The target is a putative 2-pyrone-4,6-dicarboxylic acid hydrolase from Paraburkholderia.

Target sequence: MSAQTLAHVRALKWHVEVHAEAARLPRIVEPLLDAGVNVVVDHFGRPDPDSGVRDAGFRRLLELAETRRVWVKISAAYRNRRQLRPNDDDAHEAFRLLKAAFGLHRLMWGSDWPHTQFEAHESFAHALALLRALLPVDEERKVVLADTPARLYMFEKCDSPGALQGKVG

Starting binder sequence: DIYFKIKIELGEGESMYIYADPDGNFHVEFVFSENDEVIAKLIIVVPKDNLKELIELIKEVLNS

A model of the two together, with the target as the first chain:
């Protein structure tokens, strides 16, 4: 993506959402931040399934929380695994560190859109169950579901329609 | 649940997709691949009322 394109994104106050493995994130996110662009990182930051939260790219992502221009989506935990498993210990560990570094006002829940409703309805139910397990306190969950995405949209538009991330399409 | 995507190949393992999300906002999605494997996606989320600005962005991408 060219510097001229990024200048347009910044001037229009649009954000860039990034989907990449954690190892690639610093090389993608840092130039976007240098260009003055707000960044949303998908899927817990996709730490390597073997090293988990010890992944150097994931640890660098945690440091980038200091910029206050990075958000992380709590979505699609299954994308951070080699194979399906019955437990979510990896998601809990990653979330604990993300919450500590970013705070709830830089975290948001999002569906893995676009995907077919028919193929993903069970996965969506599991994603919501995971969110309730990660944040059992209703008020904290409301921040991730509603307040964080609403603030990000208001920053972009100077008005706030209040749209929630994570609608099932 | 109907998806409509415009795909534009930019060469060198790079493609651009343009589509609307369920809320009506536009996505400009750059997909980067190496050896036919997707390694990264960058998505610019464009509010639905910024169609003119979206068109100018697309023109700029295609001219670079």
């Amino acid at each position: 993506m060219s510097a001229q394109t990024l200048a347009h994104v910044r001037a229009l106050k649009w954000h860039v959402e990034v989907h990449a493995e954690a190892a690639r994130l610093p090389r993608i996110v840092e130039p976007l931040l240098d260009a003055g662009v707000n960044v949303v990182v998908d899927h817990f930051g996709r730490p390597d399934p073997d090293s988990g939260v010890r992944d150097a790219g994931f640890r660098r992502l945690l440091e980038l929380a200091e910029t206050r221009r990075v958000w992380v989506k709590i979505s699609a935990a299954y994308r951070n695994r080699r194979q399906l498993r019955p437990n979510d210990d990896d998601a809990h560990e990653a979330f604990r560190l993300l919450k500590a570094a970013f705070g709830l006002h830089r975290l948001m829940w999002g569906s893995d859109w676009p995907h077919t409703q028919f193929e993903a309805h069970e996965s969506f139910a599991h994603a919501l169950a995971l969110l309730r397990a990660l944040l059992p306190v209703d008020e904290e969950r409301k921040v991730v579901l509603a307040d964080t995405p609403a603030r990000l949209y208001m920053f972009e538009k100077c008005d706030s329609p209040g749209a929630l991330q994570g609608k099932v399409g | 649940d109907i998806y409509f995507k415009i795909k534009i190949e930019l060469g060198e393992g790079e493609s651009m997709y343009i589509y609307a999300d369920p809320d009506g906002n536009f996505h400009v999605e750059f997909v980067f691949s190496e050896n036919d494997e997707v390694i990264a996606k960058l998505i610019i989320v464009v509010p639905k009322d910024n169609l003119k600005e979206l068109i100018e962005l697309i023109k700029e991408v295609l001219n670079s």

Every structure and binding outcome described here was predicted by computation, and none was measured.

## Trial 1: Tyr19Asp and Glu60Ala

Binder Tyr19 grazed target Trp113 and Pro114, while binder Glu60 lay against target Gln4 and hydrogen-bonded to His8 and the Thr5 backbone. With Tyr19Asp and Glu60Ala, predicted binding was unchanged, and the starting design remained the incumbent. Asp19 made no lasting contact, and Ala60 only rested against target His8. The glutamate's hydrogen bonds seemed dispensable, though new contacts from binder Val61 and Ser64 may have compensated.

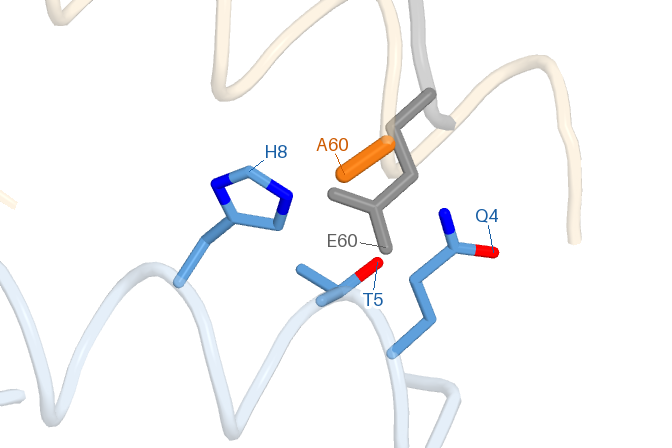
Glu60Ala beside target Gln4, Thr5 and His8, with the old side chain gray, the new one orange and target residues blue. Throughout, dashed lines are the polar contacts of just the one model drawn; the description keeps to bonds found in a majority of the models.

## Trial 2: Ala40Phe and Pro47Glu

Binder Ala40, in the fourth strand, brushed target His19, Ala20 and Ile28, and the binder's loop residue Pro47 leaned on target Trp14. Ala40Phe with Pro47Glu gave a predicted loss and was dropped. Phe40 pressed against target Ala20 and Ile28, but the binder shifted, Glu47 only skimmed target Tyr153, and binder Asn50 lost its hydrogen bond to target Trp14. Either the added bulk or the altered loop could have been responsible.

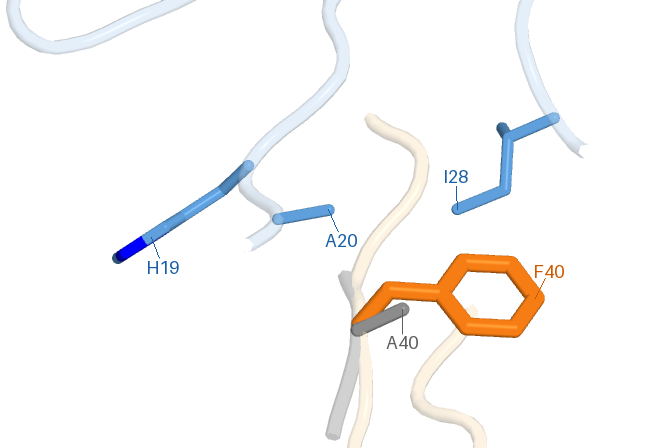
Ala40Phe with target His19, Ala20 and Ile28.

## Trial 3: Ile44His

Ile44, in the binder's fourth strand, nestled among target Met1, Val9 and Trp14. Ile44His left the binder far less likely to bind, by the model, and was discarded. No reliable docking emerged, probably because a polar ring suited this hydrophobic pocket poorly.

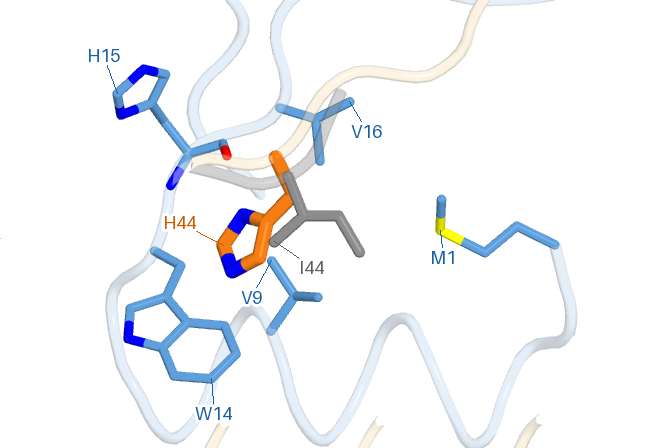
Ile44His, laid onto the earlier design's pose, with target Met1, Val9, Trp14, His15 and Val16.

## Trial 4: Ile39Val

Binder Ile39, in the same strand, rested against target Arg24. After Ile39Val, predicted binding was about the same, so the incumbent stayed. Valine still reached the arginine, suggesting that the extra carbon of isoleucine added little.

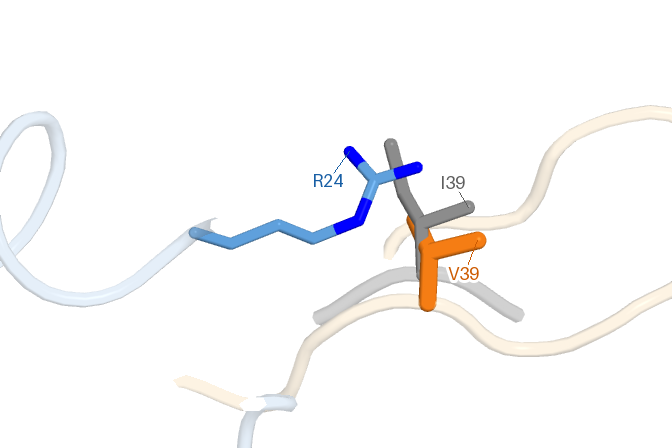
Ile39Val next to target Arg24.

## Trial 5: Pro22Ala

Pro22, in a binder loop, sat against target Trp113. Pro22Ala made no real difference to predicted binding and was not kept. Alanine lost steady touch with the target, so the proline's contact appeared to be peripheral.

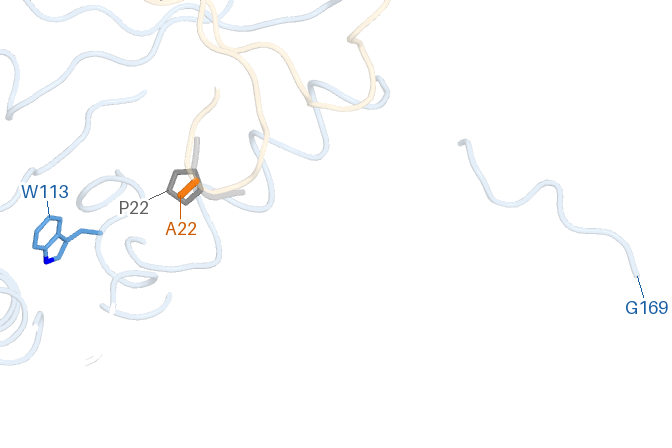
Pro22Ala with target Trp113 and Gly169.

## Trial 6: Leu57Pro

Leu57, in the binder's helix, contacted target Thr5. Leu57Pro brought a large predicted loss, and the incumbent stood. The model could not place the binder with confidence. Proline lacks the amide hydrogen needed within a helix and probably distorted this one.

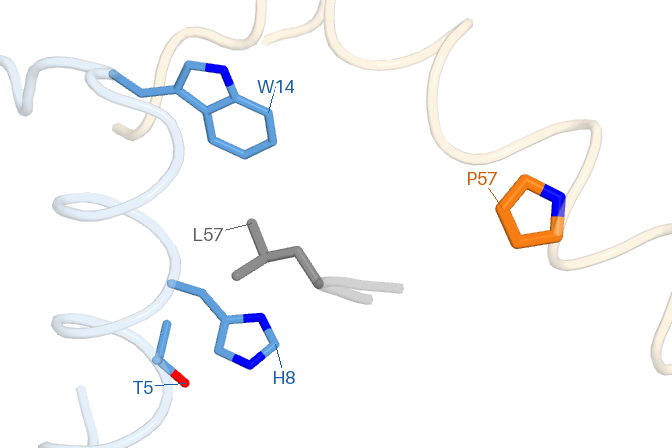
Leu57Pro, laid onto the earlier design's pose, with target Thr5, His8 and Trp14.

## Trial 7: Pro22Arg and Leu54His

Binder Pro22 met target Trp113, and Leu54, in the binder's helix, lightly touched target Trp14. Predicted binding was sharply reduced by Pro22Arg with Leu54His, and both were dropped. The binder's placement became uncertain. Since alanine had been tolerated at 22, losing the proline was an unlikely cause. Arginine's size and charge, or histidine disturbing the helix's hydrophobic packing, were more plausible.

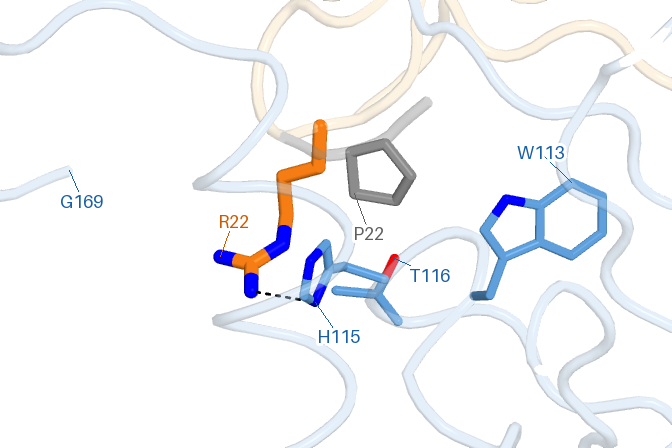
Pro22Arg with target Trp113, His115, Thr116 and Gly169.

## Trial 8: Tyr19His and Asn50Lys

Binder Tyr19 lay at the fringe of target Trp113 and Pro114, while the binder's loop residue Asn50 touched and hydrogen-bonded to target Trp14. Tyr19His with Asn50Lys produced a large predicted loss and was set aside. No dependable complex was found. The earlier tolerance of aspartate at 19 cast suspicion on lysine, which cannot accept a hydrogen bond as asparagine can, but neither mutation was tested alone.

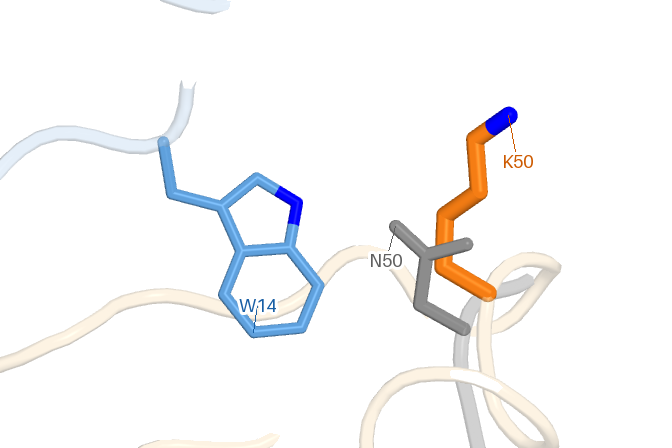
Asn50Lys beside target Trp14.

## Trial 9: Val45Pro

Val45, near the end of the binder's fourth strand, lay against target His15 and shared a backbone hydrogen bond with it. Val45Pro was a predicted gain and became the incumbent. Proline kept the side-chain contact but lost the backbone bond, and binder Glu60 traded a hydrogen bond to target Thr5 for packing against it. These contacts did not explain the gain. Proline may have stiffened the strand's end in a favorable shape.

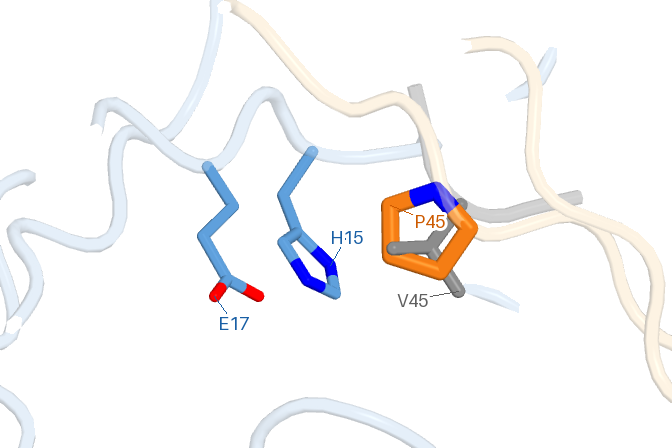
Val45Pro with target His15 and Glu17.

## Trial 10: Glu60Phe

In the new incumbent, binder Glu60 lay along target Gln4, Thr5 and His8. Glu60Phe left predicted binding unchanged and was not adopted. The ring only grazed target Thr5. As with alanine earlier, this position seemed to demand little of its side chain.

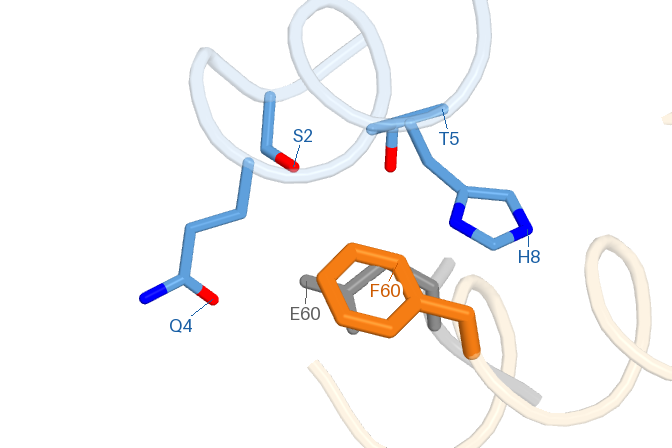
Glu60Phe with target Ser2, Gln4, Thr5 and His8.

## Trial 11: Lys41Asn

Binder Lys41 paired with target His19 through a backbone hydrogen bond. With Lys41Asn the binder was less likely to bind, by the model, so lysine stayed. The backbone bond survived, and the contacts offered no clear explanation. Asparagine's weaker preference for strands may have loosened the pairing.

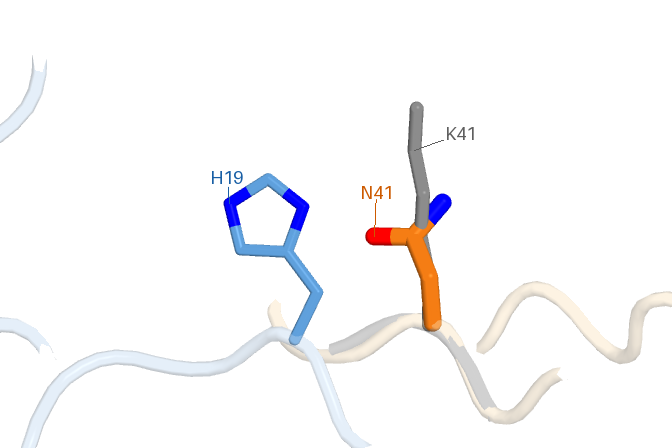
Lys41Asn next to target His19.

## Trial 12: Glu34Leu and Glu53Phe

Glu34, in the binder's third strand, just reached target Arg24, and Glu53, in its helix, lay against target Leu12 and Trp14. Glu34Leu with Glu53Phe greatly reduced predicted binding, and neither was retained. The model found no convincing arrangement. Removing a negative charge near the arginine could have hurt, as could crowding the tryptophan with a rigid ring.

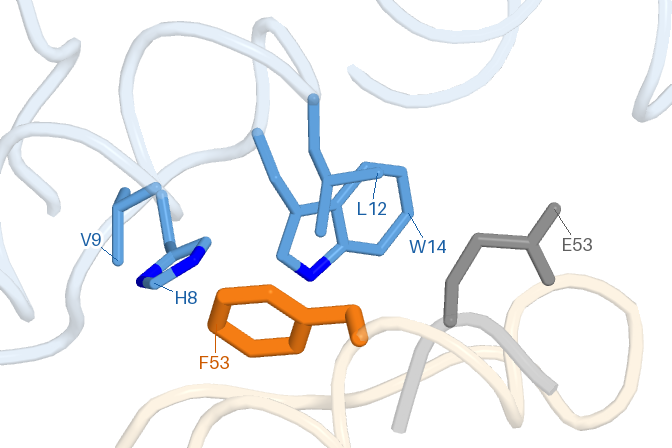
Glu53Phe with target His8, Val9, Leu12 and Trp14.

## Trial 13: Ala40Glu and Ser64Gln

Binder Ala40 made glancing contact with target His19, Ala20 and Ile28, while the binder's terminal Ser64 hydrogen-bonded to target Ser2. Ala40Glu with Ser64Gln improved predicted binding, and both joined Pro45 in the incumbent. Glu40 settled against target Ile28, Gln64 kept the bond to target Ser2, and binder Asn50 regained its bond to target Trp14. The flexible glutamate may have fitted more easily than phenylalanine had, and near target arginines its charge could have helped. Neither mutation could be credited alone.

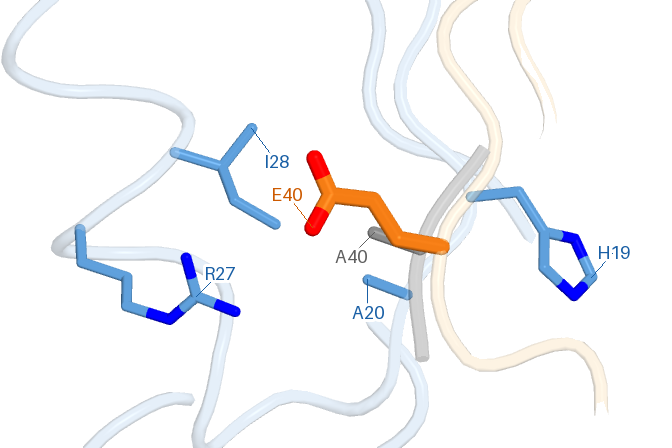
Ala40Glu with target His19, Ala20, Arg27 and Ile28.

## Trial 14: Lys41Tyr and Glu53Trp

Binder Lys41 was backbone-paired with target His19, and binder Glu53 flanked target Leu12 and Trp14. A large predicted loss followed Lys41Tyr with Glu53Trp, leaving the incumbent in place. The binder could not be docked reliably. Both variants with an aromatic residue at 53 had now fared badly, hinting at limited room, although each carried another mutation and position 41 was itself sensitive.

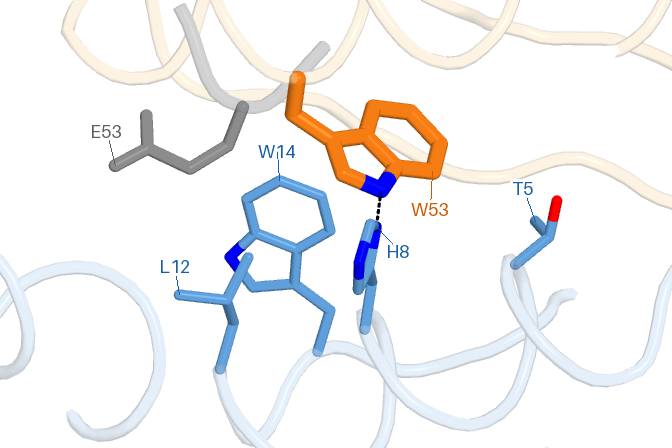
Glu53Trp with target Thr5, His8, Leu12 and Trp14.

## Trial 15: Leu57Phe

By this point, Leu57 in the binder's helix rested against target Trp14. Leu57Phe made the design more likely to bind, by the model, and was carried forward. The ring spanned target Thr5, Val9 and Trp14, and binder Ile44 picked up target Val16, although binder Pro47 and Asn50 no longer nestled against the tryptophan. Phenylalanine probably filled the hydrophobic groove more fully while, unlike proline, preserving the helix.

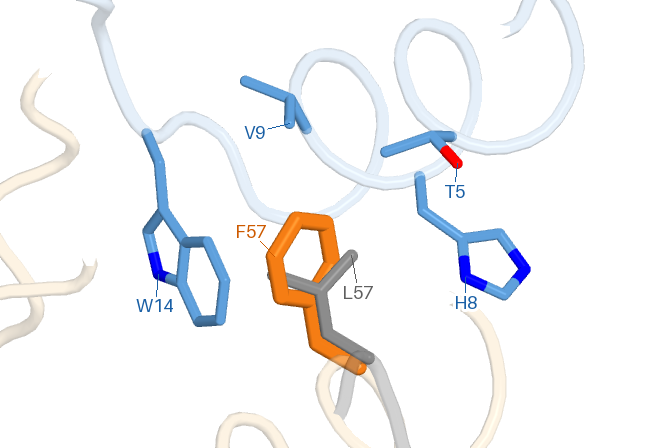
Leu57Phe with target Thr5, His8, Val9 and Trp14.

## Trial 16: Glu60Phe and Leu62Ile

Binder Glu60 now touched and hydrogen-bonded to target Gln4 and His8, whereas binder Leu62 had no persistent target contact. Predicted binding held level with Glu60Phe and Leu62Ile, so neither was taken up. Phe60 lay across target Gln4, Thr5 and His8, perhaps offsetting the lost hydrogen bonds, and Ile62 stayed out of the interface.

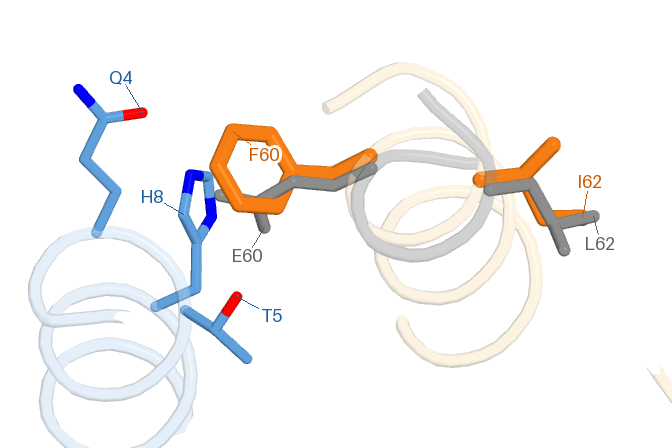
Glu60Phe and Leu62Ile with target Gln4, Thr5 and His8.

## Trial 17: Asn50Gln

Binder Asn50 hydrogen-bonded to target Trp14. Asn50Gln gave neither a predicted gain nor a loss, and the incumbent was retained. Glutamine made the same bond, suggesting that an amide of either length could serve.

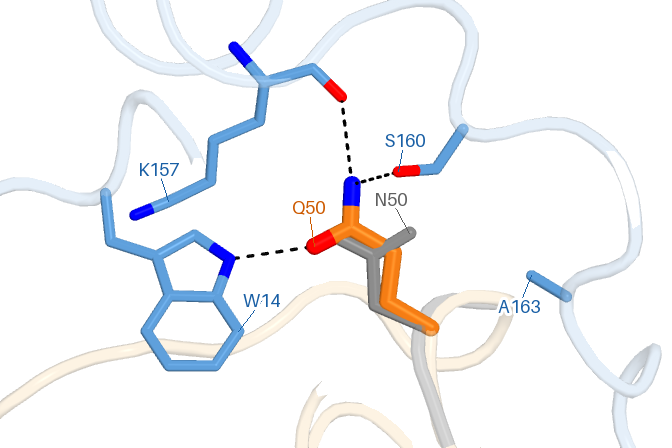
Asn50Gln, with the old binder laid onto the new pose, and target Trp14, Lys157, Ser160 and Ala163.

## The resulting design

The best design carried Ala40Glu, Val45Pro, Leu57Phe and Ser64Gln. Its interface was modelled with confidence, and predicted binding was greatly improved over the start.

Final binder sequence: DIYFKIKIELGEGESMYIYADPDGNFHVEFVFSENDEVIEKLIIPVPKDNLKELIEFIKEVLNQ

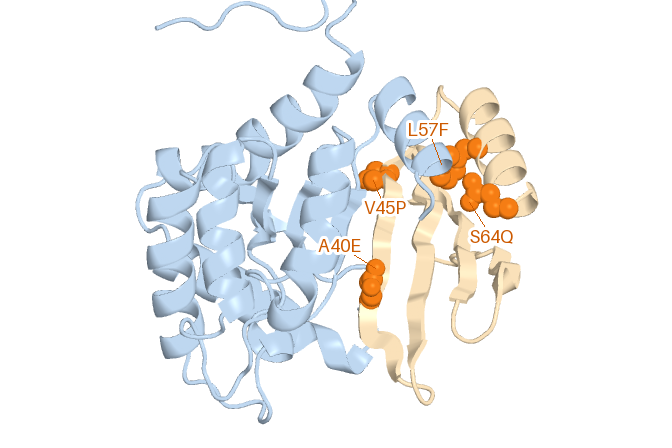
The whole final complex, with the target pale blue, the binder pale orange and side chains that differ from the start as orange spheres.

The predictions favored a binder strand paired with the target's, through backbone bonds from binder Lys41 to target His19 and from binder Ile43 to target Glu17, with proline at binder position 45 against target His15. They also favored hydrophobic side chains at binder positions 42, 44, 46 and 57, covering target Met1, Val9, Trp14, Val16 and Val18, with phenylalanine preferred to leucine at 57.

Around this core, the favored binder had Glu53 against target Leu12 and Trp14, an amide at 50 bonding to Trp14, and Glu34 in a salt bridge with target Arg24. Binder Glu40, against target Ile28, and Gln64, bonding to target Ser2 and Thr5, were supported only as a pair. Binder positions 19, 22, 39, 60 and 62 each accepted a replacement without predicted benefit.

The model disfavored histidine in the hydrophobic pocket at binder position 44, proline within the helix at 57, and asparagine in the paired strand at 41. Aromatics at 40, 41 or 53, lysine at 50 and histidine at 54 also warranted caution, though their predicted losses came only alongside other mutations.